The target was the carrier domain of the non-reducing polyketide synthase dpfgA from Gibberella zeae.

Target sequence: SDHDQESTALLSLLSEHLNCSQGIPPDTRLGEIGLDSLVAIQLKSDVEKAFGKRLSLDTIDENLTFSDLYRMVLNHD

Starting nanobody, numbered sequentially along the chain: EVQLVESGGGLVQAGGSLRLSCVASGIIYDYDMMAWYRQPPGNERDWVATIIGSTPSYADSVKGRFTVSRDNAKNTLYLQMNSLEPEDTATYYCWDNHNGIWGQGTLVTVSS

Structure prediction before any mutation:
């Protein structure tokens, strides 16, 4: 489905920028898998391009979890 | 208010199988990230499996033995557990990312 494609796209984008070649527990903090300020900028750009969402760099930091990011990107209003 | 209720736990011999269910009492979306965690006696809660849309992922310790799946029409998340080992003994918890909620857990005891 469209949601399967979106899920796969998000995981692919994470794997391009972060150290997450295996399954990621939902409570994994992005800093644990390589997020820093430069990576956050790159990830934001790619996610916004792929999903048409605007994300704040103030909210994308090392303490954000994978589940939080997923909710920010794929939680449809 | 959405609530999650796990069921299907019990006592099983090593090598056996169990199927856990997690029924939601409210709206669960087909794109929701949902997961199973487990808490062995005297230990911290550990991640077991996640399903995102229809795409599953697993902790290394359960790969090839456990299968997570969902039936969105029934608002139900499943965990099929095969080739159970005593180390799988734990209370198993269902978690839903969209609503940020946990179930109350179902106990699985695997005897040798």

Nothing was measured: all structures and effects on binding described here are computed predictions.

Round 1 tried Asp30→Ser + Ser54→Thr + Asn97→Phe + His98→Phe in the nanobody, and predicted binding was far weaker. Asn97, in CDR3, had hydrogen-bonded to the target's Ser67 backbone and to Arg71, while the backbone of Ser54, in CDR2, had bonded to target Asp4. The other two positions had been marginal. Phenylalanine cannot replace an amide's hydrogen bonds, but the variant could not be placed reliably, so that explanation is only an inference.

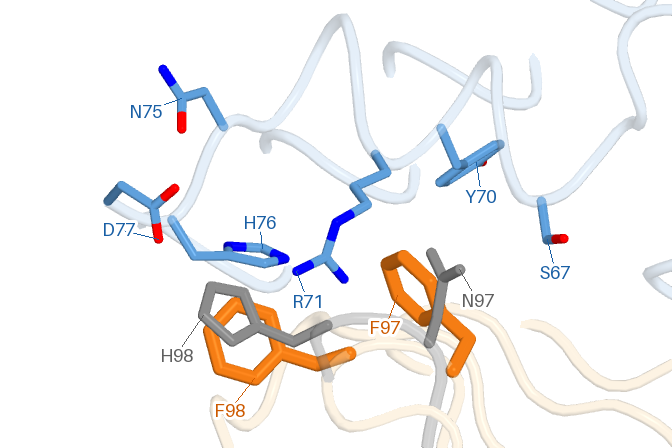
Asn97→Phe + His98→Phe near target Ser67, Arg71 and Asn75, with old side chains gray, new ones orange and target residues blue. Each close-up shows one of several predicted models, with close polar atoms joined by dashes; the description keeps to bonds found in a majority of the models.

In round 2, Tyr31→Arg + Ala35→Leu + Ser54→Arg + Asn97→Asp was predicted to be severely damaging. Tyr31, in CDR1, had rested against the target's His3, Leu74 and His76, and Ala35 had just reached its Pro26. With no dependable pose, I could not separate the effect of the new charges from that of the added bulk.

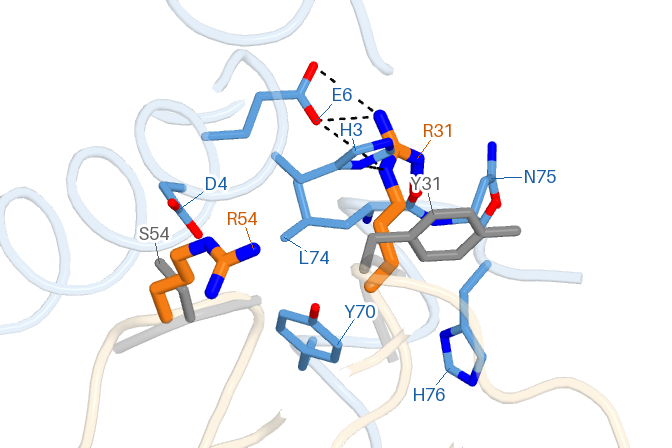
Tyr31→Arg + Ser54→Arg beside target His3, Asp4, Tyr70 and Leu74.

Round 3 put Ile52→Leu + Gly53→Arg into CDR2, and the predicted effect was negative. Ile52 had lain against the target's Phe66 and Tyr70; leucine kept Tyr70 but exchanged Phe66 for Leu11. Arginine reached target Asp4 and hydrogen-bonded to Thr8, yet the binder's Asn97 lost its bond to the Ser67 backbone. The new contacts may have come at the expense of the overall fit.

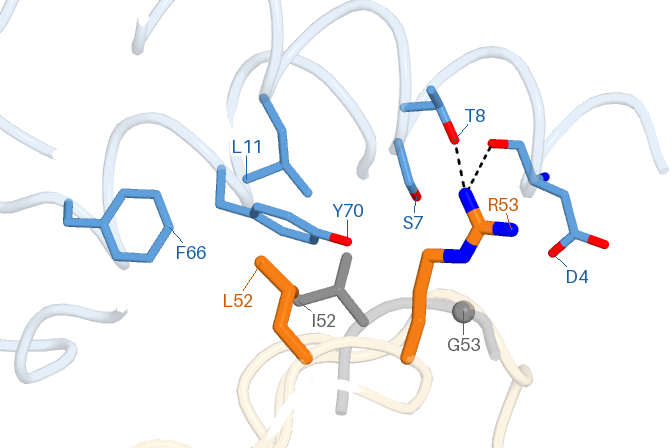
Ile52→Leu + Gly53→Arg among target Asp4, Thr8, Leu11, Phe66 and Tyr70.

Tyr31→Phe + Ile52→Phe + Thr55→Arg + Asn97→His, in round 4, left the nanobody much less likely to bind, by the model. These swaps altered interface residues in all three loops, including the hydrophobic contact at 52 and the polar one at 97. No trustworthy complex emerged to show which mattered most.

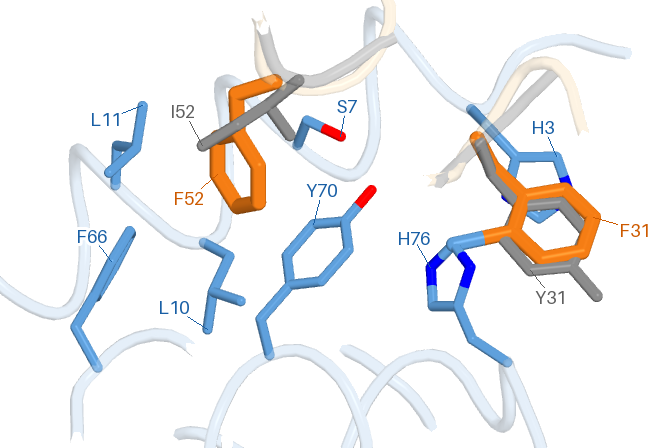
Tyr31→Phe + Ile52→Phe with target His3, Leu11, Phe66 and Tyr70.

Round 5 tested Ser54→Thr + Asn97→Phe, and predicted binding was again far weaker. The pose remained uncertain, so the swaps at 30 and 98 were not needed for the kind of loss seen in round 1. I suspected the phenylalanine, since Ser54 had bonded through its backbone, which threonine retains.

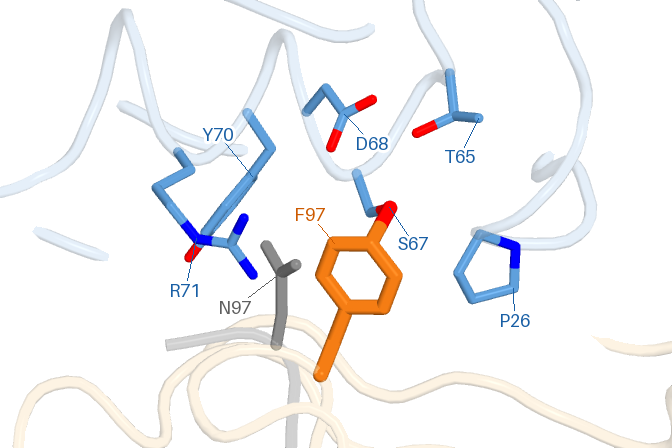
Asn97→Phe near target Ser67, Asp68, Tyr70 and Arg71.

Asn97→Tyr, alone in round 6, weakened predicted binding. The ring leaned on target Tyr70 but gave up the hydrogen bonds to Ser67 and Arg71, and the binder's Tyr31 lost its backbone bond to Tyr70. This stretch of target helix appeared better served by a compact hydrogen-bond donor and acceptor than by more aromatic surface.

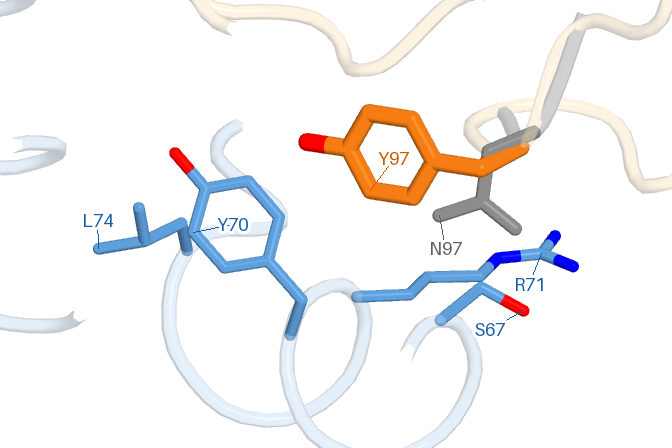
Asn97→Tyr beside target Ser67, Tyr70 and Arg71.

Round 7 combined Asp30→Thr + Ala35→Gly + Ile52→Thr + Gly53→Phe, with a negative predicted effect. Phe53 spread over the target's His3, Asp4 and Ser7, but the smaller, more polar Thr52 held only Tyr70 and let go of Phe66. Framework Tyr37 also lost its hydrogen bond to target Asp27. As in round 3, a larger residue at 53 apparently did not offset losses elsewhere.

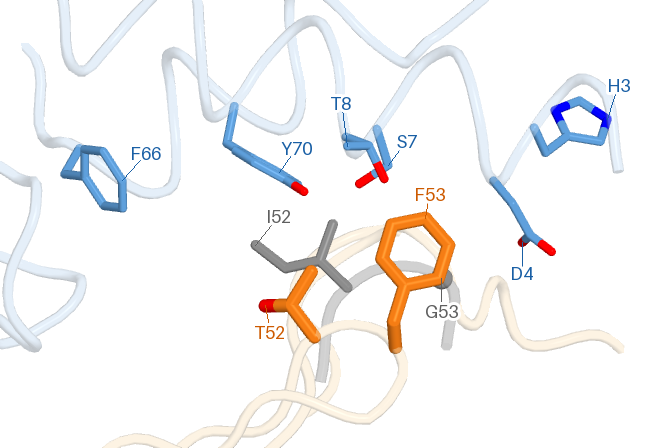
Ile52→Thr + Gly53→Phe with target His3, Asp4, Ser7, Phe66 and Tyr70.

For Thr50→Val + Ile52→Val + Ser54→Asn + Asn97→His, in round 8, the predicted effect was strongly negative. Histidine can hydrogen-bond, but its ring might not reproduce the geometry that Asn97 had offered target Ser67 and Arg71. Without a credible pose, and with three CDR2 swaps alongside, that stayed a guess.

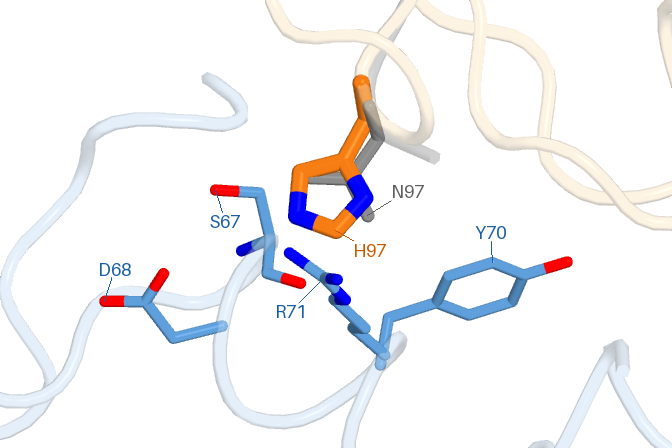
Asn97→His near target Ser67, Asp68 and Arg71.

Round 9 made the single swap Tyr31→His, which was predicted to be tolerated, and the starting design remained the incumbent. Histidine kept the backbone bond to target Tyr70 and added a hydrogen bond to His3, while losing contact with Leu74 and His76. It looked like an even trade.

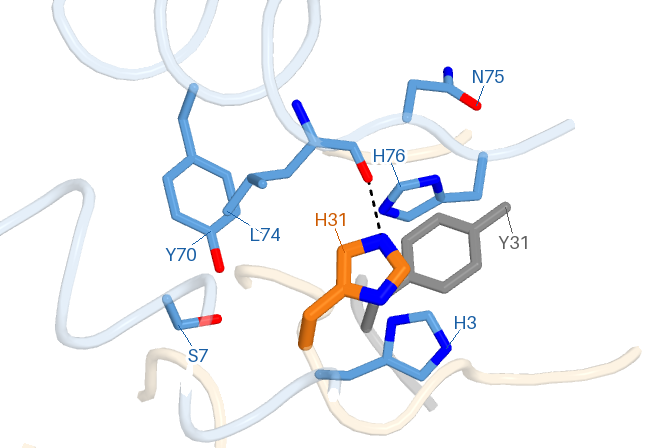
Tyr31→His among target His3, Tyr70, Leu74 and His76.

With Thr50→Val + Trp95→Ala in round 10, the nanobody was less likely to bind, by the model. Trp95, in CDR3, had covered the target's Pro26 and Ser67, and alanine reached neither. Val50 and other binder residues closed in on Pro26, but Asn97 lost its hold on Ser67. The indole may therefore both bury surface and help position its neighbor.

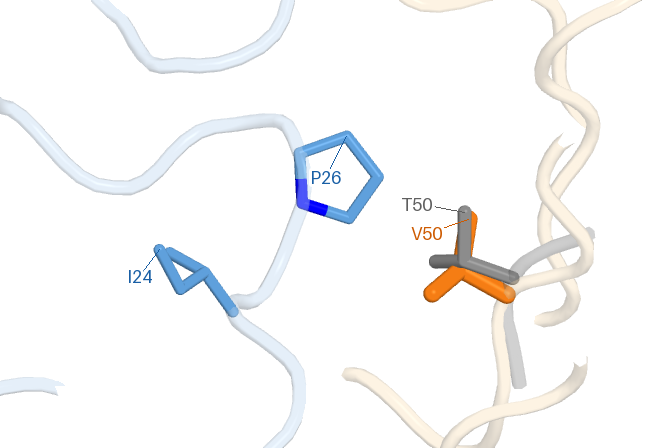
Thr50→Val next to target Ile24 and Pro26.

Round 11 brought Tyr31→Val + Asp32→Asn + Gly53→Asp + Thr55→Ser; predicted binding was essentially unchanged, and the swaps were not kept. Val31 and Ser55 made no lasting contact, while Asn32 settled against target Tyr70. Asp53 hydrogen-bonded to target Ser7 but sat near the like charge of Asp4. Gains and losses plausibly cancelled.

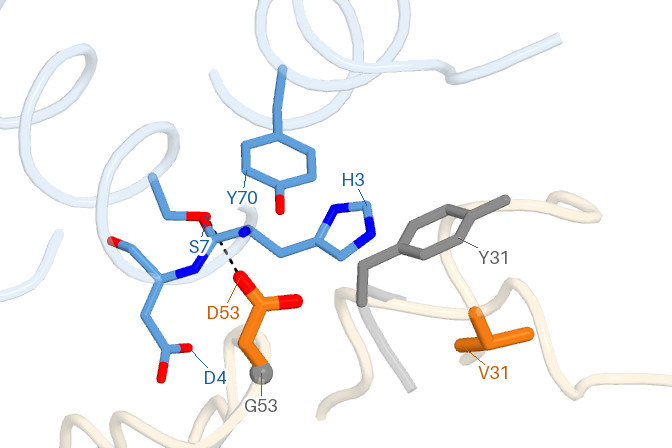
Tyr31→Val + Gly53→Asp near target His3, Asp4, Ser7 and Tyr70, with the old binder laid onto the new pose.

Round 12 put Tyr29→Ser + Asp30→Ser into CDR1, and predicted binding was stronger, making this the incumbent. Position 29 had no steady contact before or after, and Ser30 only brushed the target's His3 and Asp4. The binder's Asn97 gained packing against Arg71, while its Tyr31 lost the backbone bond to Tyr70. Removing a carboxylate near Asp4 may have helped, but the contacts did not clearly explain the gain.

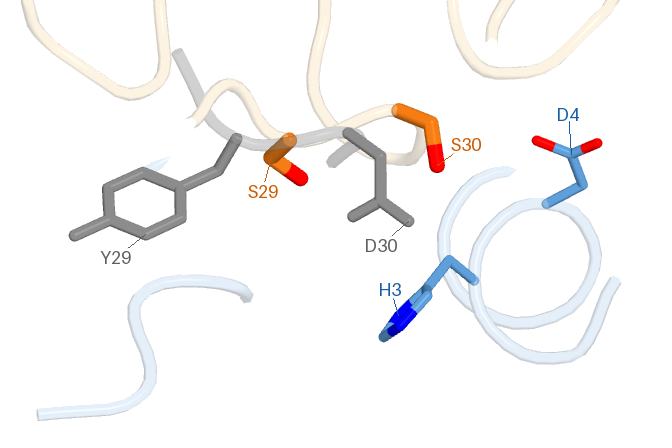
Tyr29→Ser + Asp30→Ser with target His3 and Asp4.

Met33→Trp + Ile52→Tyr, in round 13, was predicted to be highly damaging. In the incumbent, Met33 of CDR1 lay among the target's Pro26, Phe66, Ser67 and Tyr70, and Ile52 touched its Ser7, Leu11, Phe66 and Tyr70. Both aromatic replacements lost Phe66, and Tyr52 retained only Tyr70. The rings were probably too bulky for a patch that accommodated aliphatic chains.

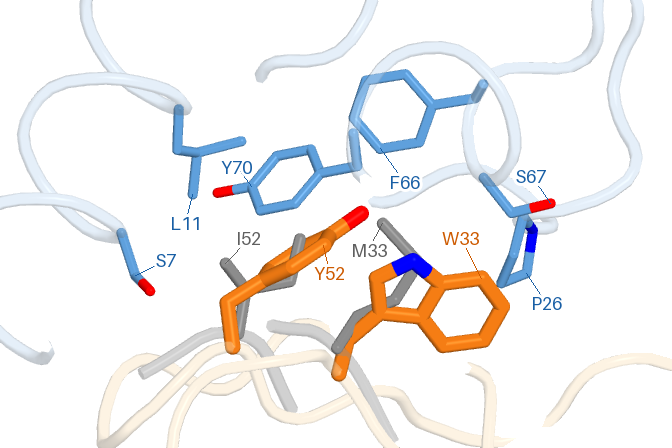
Met33→Trp + Ile52→Tyr among target Leu11, Pro26, Phe66 and Tyr70.

Tyr31→Phe + Ser54→Thr + Ser57→Gln + His98→Tyr, in round 14, was predicted to be advantageous, and all four were carried forward. Gln57, in CDR2, kept serine's contact with target Gly23 and, being longer, could hydrogen-bond to the backbone of Cys20. Thr54 and Tyr98 only grazed the target, and Phe31 lost the tyrosine's contacts. Glutamine was the most visible candidate for the gain, though no variant isolated it.

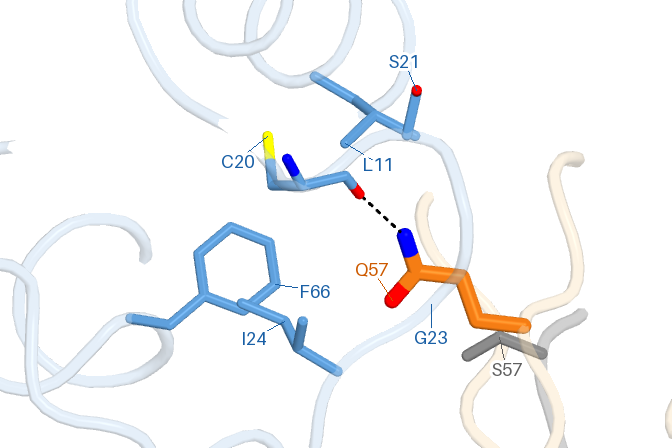
Ser57→Gln beside target Cys20, Ser21 and Gly23.

Round 15 tried Trp95→Tyr, and predicted binding was much weaker. Tyrosine found a hydrogen bond to target Arg71 but abandoned Pro26 and Ser67. The binder's Met33 also lost Ser67, and its Trp47 lost Ile24. Together with round 10, this suggested that the site needs the breadth of an indole.

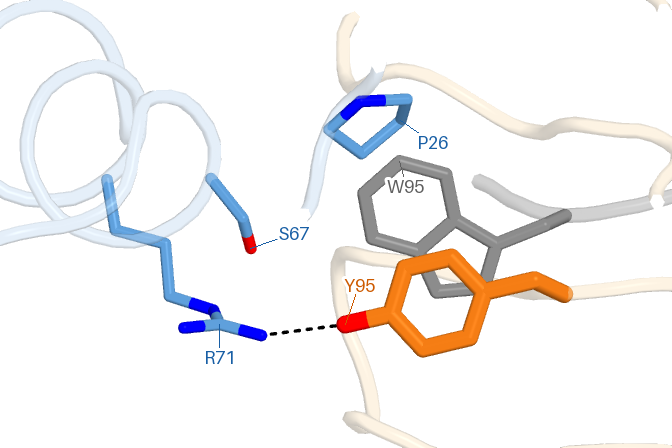
Trp95→Tyr with target Pro26, Ser67 and Arg71.

Round 16 tried Asp32→His in CDR1; the predicted effect was positive, and it became the incumbent. Aspartate had touched the target's His3 and Leu74 while lying close to the negatively charged Asp4. Histidine instead nestled against Tyr70 and Leu74 and hydrogen-bonded to Asn75. The binder's Thr54 gained a bond to target Thr8, and its Tyr98 backbone bonded to Asn75. Relief of repulsion and a better fit probably both contributed.

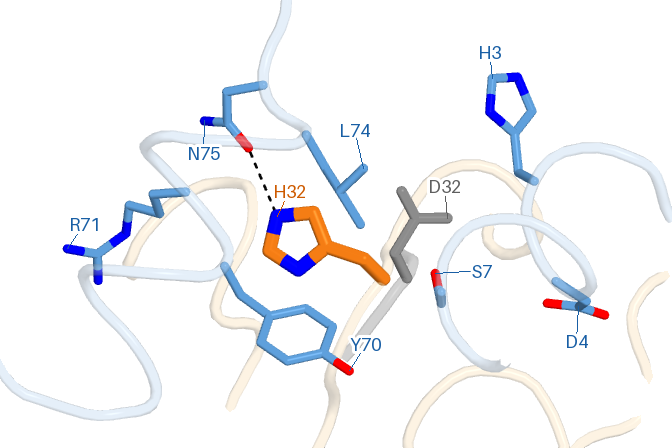
Asp32→His among target Asp4, Tyr70, Leu74 and Asn75.

In round 17, Ser29→Phe + Thr50→Ile + Thr55→Glu + Tyr98→Phe made binding far less likely, by the model. Phe98 kept the contacts with target Asn75, Ile50 met Pro26, Glu55 lay against Thr8 and Leu11, and Phe29 made no steady contact. The binder's Met33 lost Pro26 and its Ile52 lost Ser7. Crowding at Pro26 or a charge beside Leu11 might have hurt, but these modest changes did not account for so large a drop.

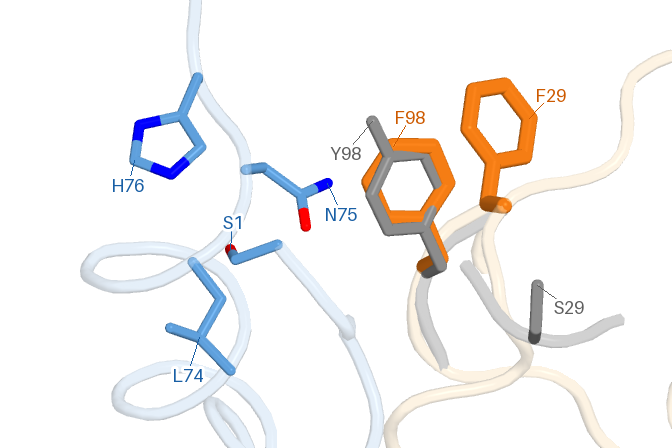
Ser29→Phe + Tyr98→Phe with target Ser1, Leu74, Asn75 and His76.

Asn97→Lys, in round 18, had a strongly negative predicted effect. Lysine formed a salt bridge with target Asp68 but forfeited the hydrogen bonds to Ser67 and Arg71, and the binder's His32 lost its packing against Tyr70 and its bond to Asn75. Even a complementary charge seemed a poor substitute for the short amide.

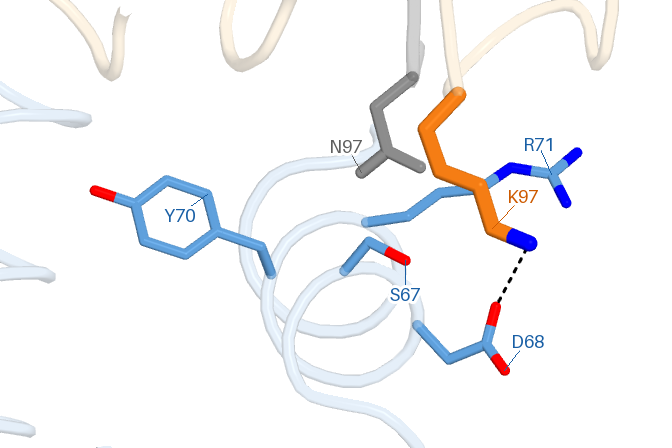
Asn97→Lys near target Ser67, Asp68 and Arg71.

The best design was thus the incumbent from round 16, carrying Tyr29→Ser + Asp30→Ser + Tyr31→Phe + Asp32→His + Ser54→Thr + Ser57→Gln + His98→Tyr. Its predicted binding was far stronger than the starting nanobody's, and its interface was modelled with confidence.

Final sequence: EVQLVESGGGLVQAGGSLRLSCVASGIISSFHMMAWYRQPPGNERDWVATIIGTTPQYADSVKGRFTVSRDNAKNTLYLQMNSLEPEDTATYYCWDNYNGIWGQGTLVTVSS

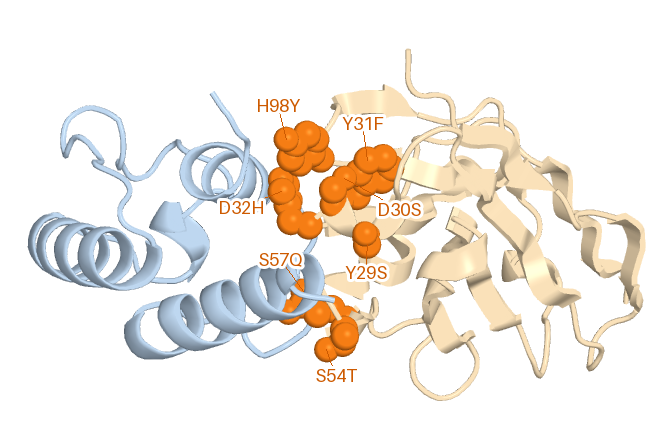
The whole final complex, with the target pale blue, the binder pale orange and side chains that differ from the start as orange spheres.

The predictions favored a preserved hydrophobic center: Met33 and Ile52 against the target's Phe66 and Tyr70, Trp95 over Pro26 and Ser67, and framework Tyr37 and Trp47 along the loop from Gly23 to Pro26. Beside it they favored the small amide of Asn97, bonded to Ser67 and Arg71. Every design that replaced binder residue 33, 52, 95 or 97 fared worse, although only 95 and 97 were tested alone.

The predicted gains came around the rim. The clearest was histidine at 32, reaching target Tyr70, Leu74 and Asn75. Supported only in combination were serines at 29 and 30, Thr54 bonded to target Thr8, Gln57 bonded to the backbone of Cys20 and Gln22, and Tyr98 against Asn75. Position 31 accepted several side chains. The predictions argued against aromatic rings at 33 and 52 together, against an aspartate at 32 near the target's Asp4, and against trading the contacts of Trp95 or Asn97 for a new hydrogen bond or salt bridge.